The site on this DUF4399 domain-containing protein from Gammaproteobacteria poses a mixed chemical problem. It is mostly loop, with a short stretch of strand, and its methionine, proline and leucine side chains lie among histidines, charged groups and exposed backbone. A binder has to cover the greasy parts without leaving polar atoms buried and unpaired.

Target sequence: MDKTFKVKFGVEGIALAPAGDQTANTGHHHLLIDVDQLPAENLPIPMDANHLHFGKAQTETEVTLTPGKHTLQLELGDKNHVPFNPVIVSKKITVTVK

Starting nanobody (VHH): QVKLQQSGGGLVQPGGSLRLSCAASESIPSDAWMGWYRQAPGNQRELVATINGGGKAFYADSVKGRFTISRDNAKNTVYLQMNNLEPGDTAVYYCNLYYEGEGGEQYVYWGQGTQVTVSS

A model of the two together, with the target as the first chain:
């Protein structure tokens, strides 16, 4: 049975702004679900079901996961969803859904 | 529901060219992203090129200088011009459409895929 969780995001040192905002040194969260390797640094973070984009500068979300083990990791992207250099990521955590 | 209809593709010799097209069945938001991903047998799907609503394009290093993405917003269509094709470009190519709704909903659509084969 799928299970829904609330996930809260945190960041230090970078101000949050919506996607498309031109303010320097700002970004928004991306939630990587079951992603083993970080996305390429010179491209927008992939736009698929395993890379959730929070282009309205959201600091939390609800996530629905199927039964089994999943990994979650946050990555900041700039106004064009491109990762920062160096990357700004959270620790990867494992969640088990029964 | 938006549908993405792809056309183009086929068999070509190394050094040849192909042009892929992908049309959305209805108008898409002006801030939507359109792009191309590809998947070779035994590999994960990878981003090839993507273009935002303002026309700014991004390319994987493996295709820079050879591929050009463009879009025609009036026709809700994205194109991939592929020049100087190599055997390593052989894959199924998938069109992608992405945008966020007002509430932060994420809308992701994929085309049906088209085979590109580069061989002598």
């Amino acid at each position: 049975m799928d299970k829904t969780f609330k996930v809260k995001f945190g960041v230090e040192g970078i101000a949050l702004a919506p996607a498309g905002d031109q303010t320097a040194n700002t970004g928004h969260h991306h939630l990587l679900i079951d992603v083993d390797q970080l996305p390429a640094e010179n491209l927008p973070i992939p736009m698929d079901a395993n890379h959730l984009h929070f282009g309205k500068a959201q600091t939390e979300t609800e996530v629905t996961l199927t039964p089994g083990k999943h990994t979650l990791q946050l990555e900041l992207g700039d106004k064009n969803h491109v990762p920062f250099n160096p990357v700004i990521v959270s620790k990867k955590i494992t969640v088990t859904v029964k | 529901q938006v549908k993405l209809q792809q056309s183009g593709g086929g068999l070509v010799q190394p050094g040849g060219s192909l042009r892929l097209s992908c049309a959305a069945s209805e108008s898409i938001p002006s801030d939507a992203w359109m792009g191309w991903y590809r998947q070779a047998p035994g590999n994960q799907r990878e981003l090839v090129a993507t273009i935002n609503g303002g026309g700014k394009a991004f390319y994987a290093d493996s295709v820079k200088g050879r591929f050009t993405i463009s879009r025609d917003n009036a026709k809700n269509t994205v194109y991939l011009q592929m020049n100087n094709l190599e055997p390593g470009d052989t894959a199924v190519y998938y069109c992608n459409l992405y945008y966020e709704g007002e509430g932060g909903e994420q809308y992701v659509y994929w085309g049906q895929g088209t085979q590109v084969t580069v061989s002598s």

Numbering is sequential along each chain, with no antibody scheme. All structures and outcomes here are computed predictions, and none has been measured.

At the start, the nanobody's W33, T50 and F58 gather around target P44, while its Y37 and N96 hydrogen-bond to the backbone of target M47. CDR3 runs past target H53 and G55. Each trial mutates the incumbent, the best design so far, and is compared with it.

## Trial 1: E102D

E102D leaves the ranking essentially unchanged. This CDR3 residue only grazes target K56, whether as glutamate or as the shorter aspartate. The charge is retained and little seems to depend on its reach, so the starting design remains the incumbent.

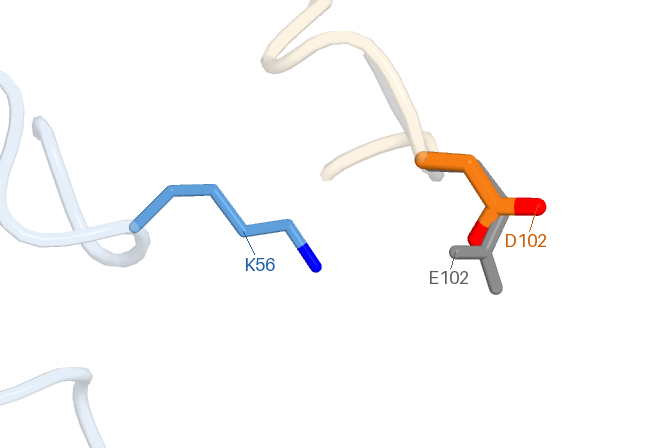
E102D near target K56, with the old side chain gray, the new one orange and target residues blue, as in all close-ups. Only one of the repeated predictions is pictured each time, with dashes for its possible hydrogen bonds; the text goes by what most predictions agree on, which may be fewer bonds.

## Trial 2: Y59F

With Y59F, the design ranks about level with the incumbent. Both rings at this CDR2 position make only marginal contact with target L43, which suggests that the hydroxyl contributes little. The tyrosine stays.

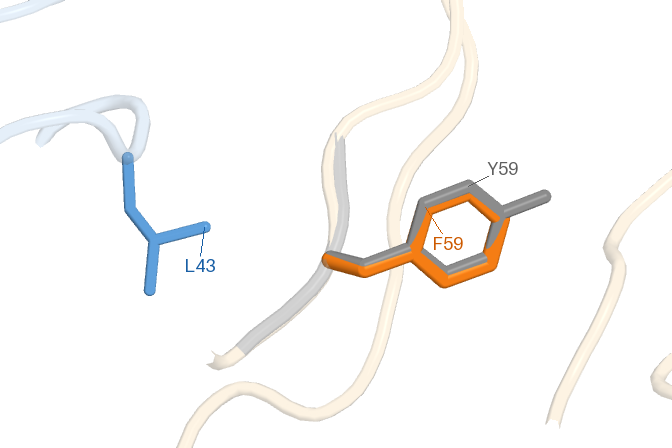
Y59F beside target L43.

## Trial 3: E100L

E100L ranks worse. The CDR3 glutamate hydrogen-bonds to the backbone of target G55, whereas leucine can only rest against that residue. In this setting, the nonpolar contact apparently does not repay the lost bond.

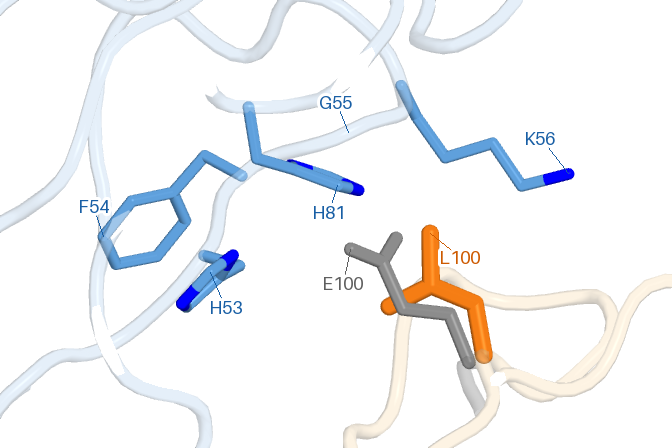
E100L with target H53, G55 and K56.

## Trial 4: N52L

The calculation strongly disfavors N52L. The CDR2 asparagine only brushes target N80, and the mutant yields no reliable docked structure. So light a contact does not explain so large an effect, though a small polar group may suit the neighboring target amide better than leucine does.

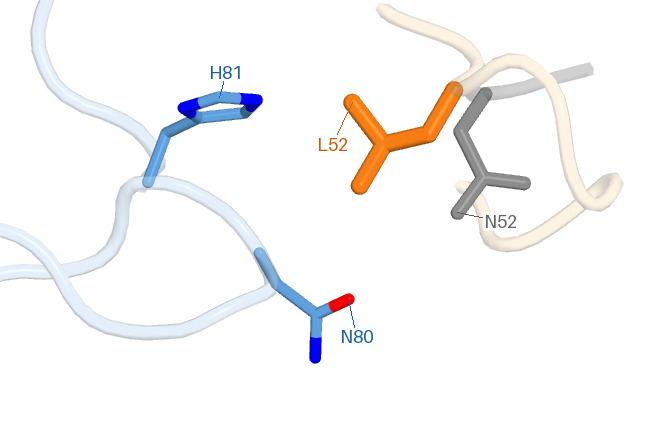
N52L near target N80 and H81.

## Trial 5: E100D+G101P

E100D+G101P ranks worse. In the incumbent, E100 bonds to the target's G55 backbone and G101 skims target K56; the mutant cannot be placed with confidence. Aspartate shortens the reach and proline restricts the CDR3 backbone, and either could be responsible.

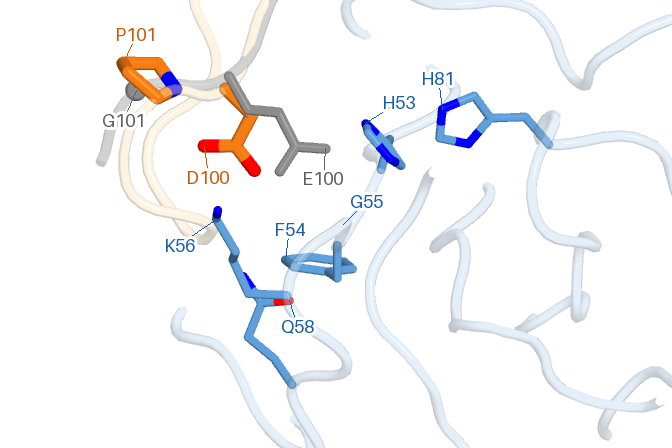
E100D+G101P with target H53, G55 and K56.

## Trial 6: T50Y

T50Y is disfavored. The CDR2 threonine sits against target P44, and tyrosine keeps that contact while extending to target M47. The added contact brings no benefit, perhaps because the ring crowds a surface already occupied by the nanobody's W33.

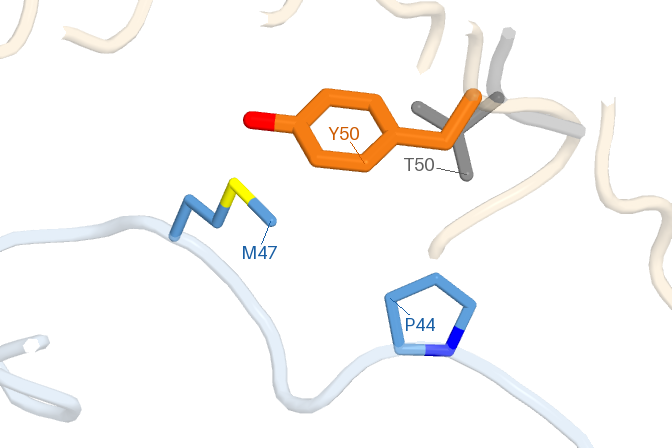
T50Y against target P44 and M47.

## Trial 7: K56F+Y98L

K56F+Y98L ranks far worse. The nanobody's K56, in CDR2, lies at the fringe of target N80, while its Y98, in CDR3, lies against target M47 and H53. No dependable binding mode emerges for the mutant. Losing the ring at 98 is a plausible cause, but it cannot be separated from replacing the lysine.

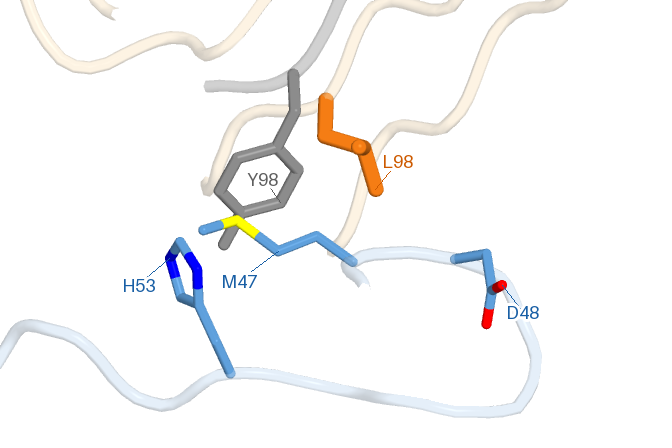
Y98L with target M47, D48 and H53.

## Trial 8: Q106N

The calculation favors Q106N. The CDR3 glutamine contacts target L52 and H53 and hydrogen-bonds to the H53 backbone. Asparagine gives up L52 but keeps both interactions with H53. Elsewhere, the nanobody's E100 settles against target G55 and its V108 against target M47, suggesting that the shorter amide lets the loop sit closer. This design becomes the incumbent.

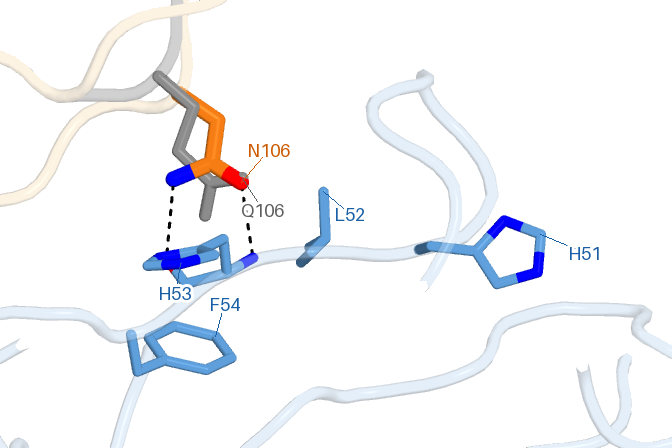
Q106N alongside target H51, L52, H53 and F54.

## Trial 9: E100T

E100T ranks below the new incumbent. Glutamate both touches target G55 and bonds to its backbone; threonine does neither and merely grazes target K56. The backbone of the nanobody's E102 gains a hydrogen bond to that lysine, but this seems a poor exchange for leaving G55.

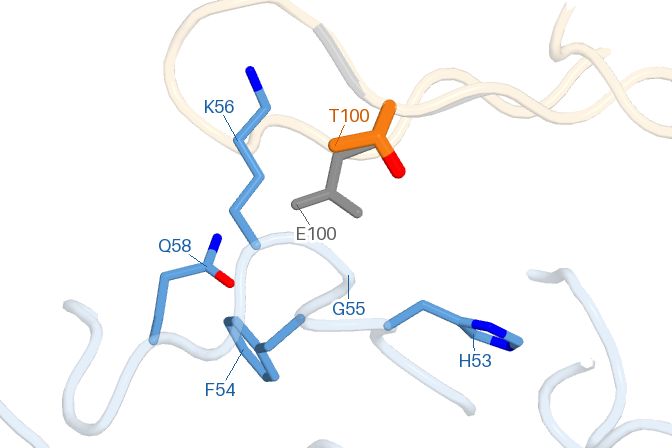
E100T near target G55 and K56.

## Trial 10: W33T+T50I

W33T+T50I is heavily disfavored. The CDR1 tryptophan spans target P44, M47, N80 and H81, with the nanobody's T50 alongside on P44. The mutant has no trustworthy placement. Threonine could hardly cover the same surface as an indole, although the isoleucine may share the blame.

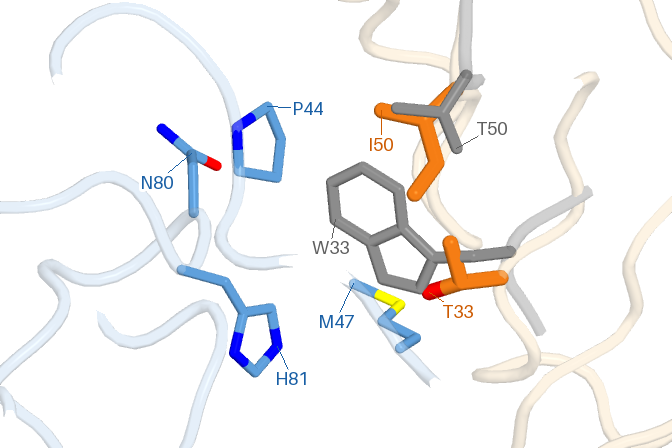
W33T+T50I with target P44, M47, N80 and H81.

## Trial 11: Y98F

Y98F ranks better. Phenylalanine keeps the tyrosine's contacts with target M47 and H53, and the nanobody's E100 now also reaches H53. A ring suits both methionine and histidine as neighbors, and removing the hydroxyl may spare the cost of burying a polar group. The mutation joins Q106N in the incumbent.

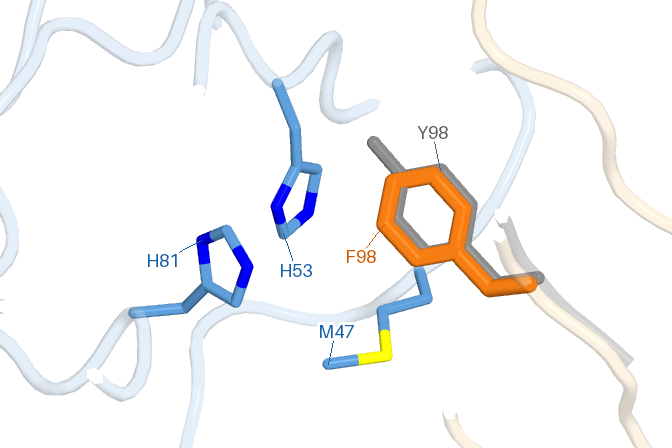
Y98F among target M47, H53 and H81.

## Trial 12: W33I

On its own, W33I ranks worse. Isoleucine retains target M47 but loses P44, N80 and H81. The nanobody's T50 also leaves target P44 and its E100 leaves target H53, although its K56 gains contact with target N80. Hydrophobicity alone appears insufficient here: the indole's breadth probably matters because it bridges two target loops.

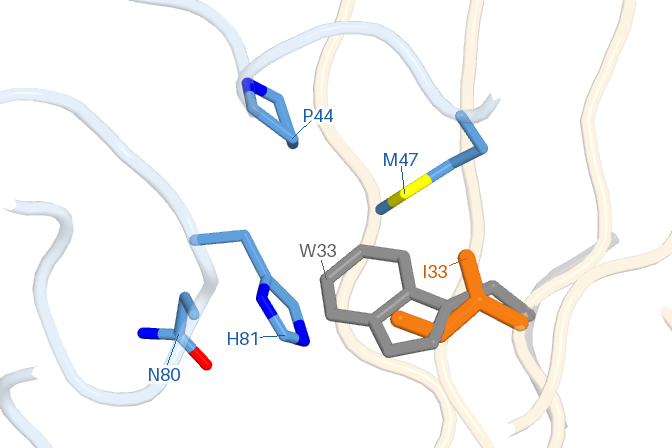
W33I facing target P44, M47, N80 and H81.

## Trial 13: E100I+V108I

E100I+V108I is favored by the calculation. I100 gives up the hydrogen bond to target G55 and the contact with H53, lying instead against G55 and K56. I108, also in CDR3, stays on target D48 but loses M47. The G55 bond is thus dispensable in this background. Isoleucine may fit along the glycine and the lysine's aliphatic stem in a way that leucine and threonine did not, but neither mutation is tested alone, so the credit belongs to the pair. Both enter the incumbent.

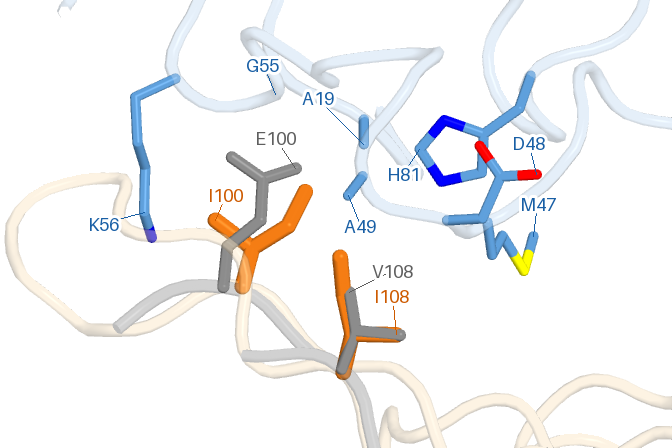
E100I+V108I with target M47, D48, G55 and K56.

## Trial 14: Y59V

Y59V ranks worse. Valine, like tyrosine, makes only glancing contact with target L43, and the losses appear elsewhere. The nanobody's W33 leaves target P44, and its N52 loses a hydrogen bond to target N80 that the incumbent has by now acquired. Since phenylalanine was tolerated, a ring at 59 may help support the surrounding binding surface.

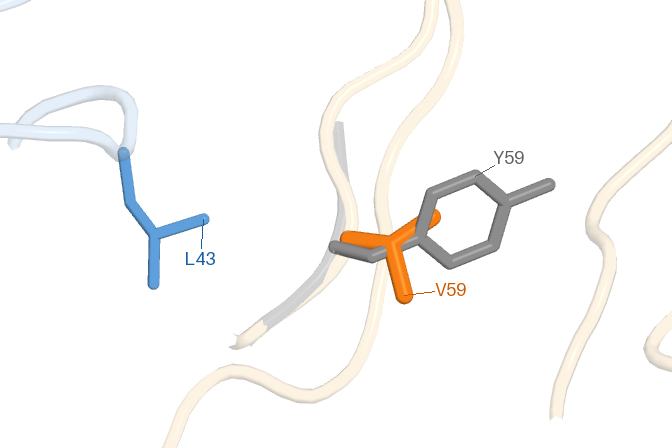
Y59V beside target L43.

## Trial 15: W33Y+I100E

W33Y+I100E falls far down the ranking. Tyrosine keeps target M47 and H81 and bonds to the N80 backbone, but loses P44. The restored glutamate regains its bond to target G55 while leaving K56, and the nanobody's N52 loses its bond to target N80. The new hydrogen bonds seem not to offset these losses, though the cost cannot be divided between the mutations.

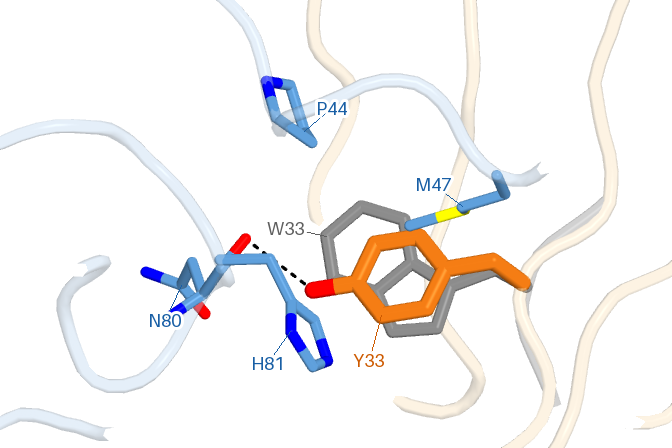
W33Y with target P44, M47, N80 and H81.

## Trial 16: T50Y+G104L

For T50Y+G104L, the ranking is far worse. In the incumbent, T50 meets target P44, and G104 in CDR3 passes lightly by target H53, K56 and Q58. The mutant's position is too uncertain to interpret. T50Y was already disfavored alone in an earlier background, and leucine may add crowding or restrict a loop that needs glycine's flexibility.

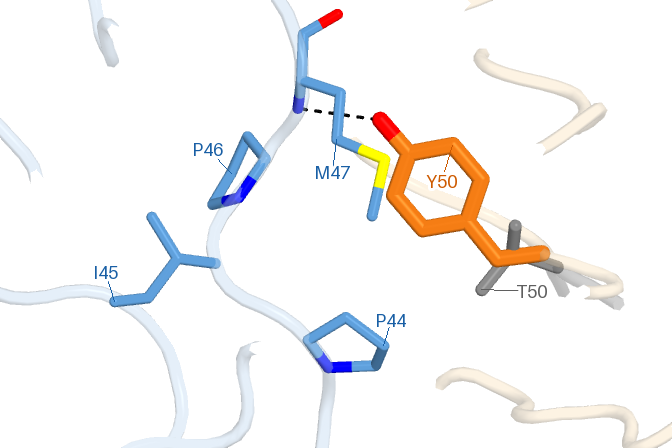
T50Y near target P44, I45, P46 and M47.

## What the target asks of a binder

The best design is the one from trial 13, carrying Y98F+E100I+Q106N+V108I, all in CDR3. It ranks far better than the start, and its interface is predicted with confidence.

Final nanobody: QVKLQQSGGGLVQPGGSLRLSCAASESIPSDAWMGWYRQAPGNQRELVATINGGGKAFYADSVKGRFTISRDNAKNTVYLQMNNLEPGDTAVYYCNLFYIGEGGENYIYWGQGTQVTVSS

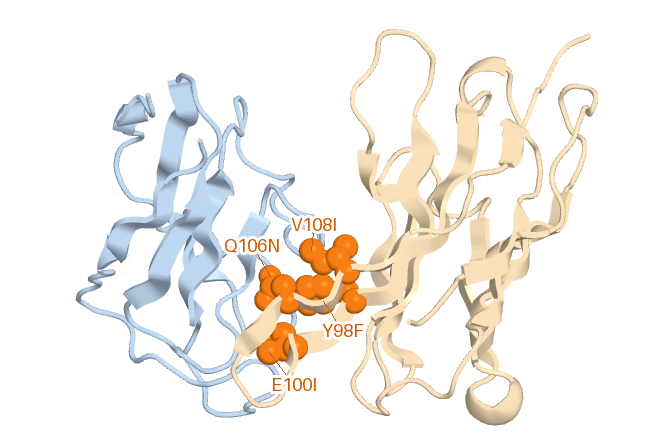
The final complex, with the target pale blue, the nanobody pale orange and side chains that differ from the start as orange spheres.

The predictions favor broad aromatic cover around target P44 and M47. Nanobody W33 bridges these residues to target N80 and H81, flanked by a small T50 and by F58, which meets target P44, N80 and V82. Position 98 does best with a plain phenyl ring against target M47 and H53.

The favored polar contacts are mostly to backbone: nanobody Y37 and N96 bond to that of target M47, and the short amide of N106 to that of target H53. Nanobody N52 adds a bond to target N80. Around these, the paired I100 and I108 cover target G55, K56 and D48, with framework W110 also on D48 and framework L47 on target L43. The Y37, L47, F58, N96 and W110 side chains are never varied, so their roles rest on the modelled structure alone.

On the nanobody, the calculation argues against shrinking W33, putting tyrosine at 50 or leucine at 52, and removing the ring at 59. Leucine and threonine at 100 are disfavored, as are the combinations that replace G101 or G104. Conservative swaps at 59 and 102 make little difference. Overall, the predicted gains come from modest adjustments to CDR3, while extra bulk or an extra hydrogen bond is no guarantee of a better rank.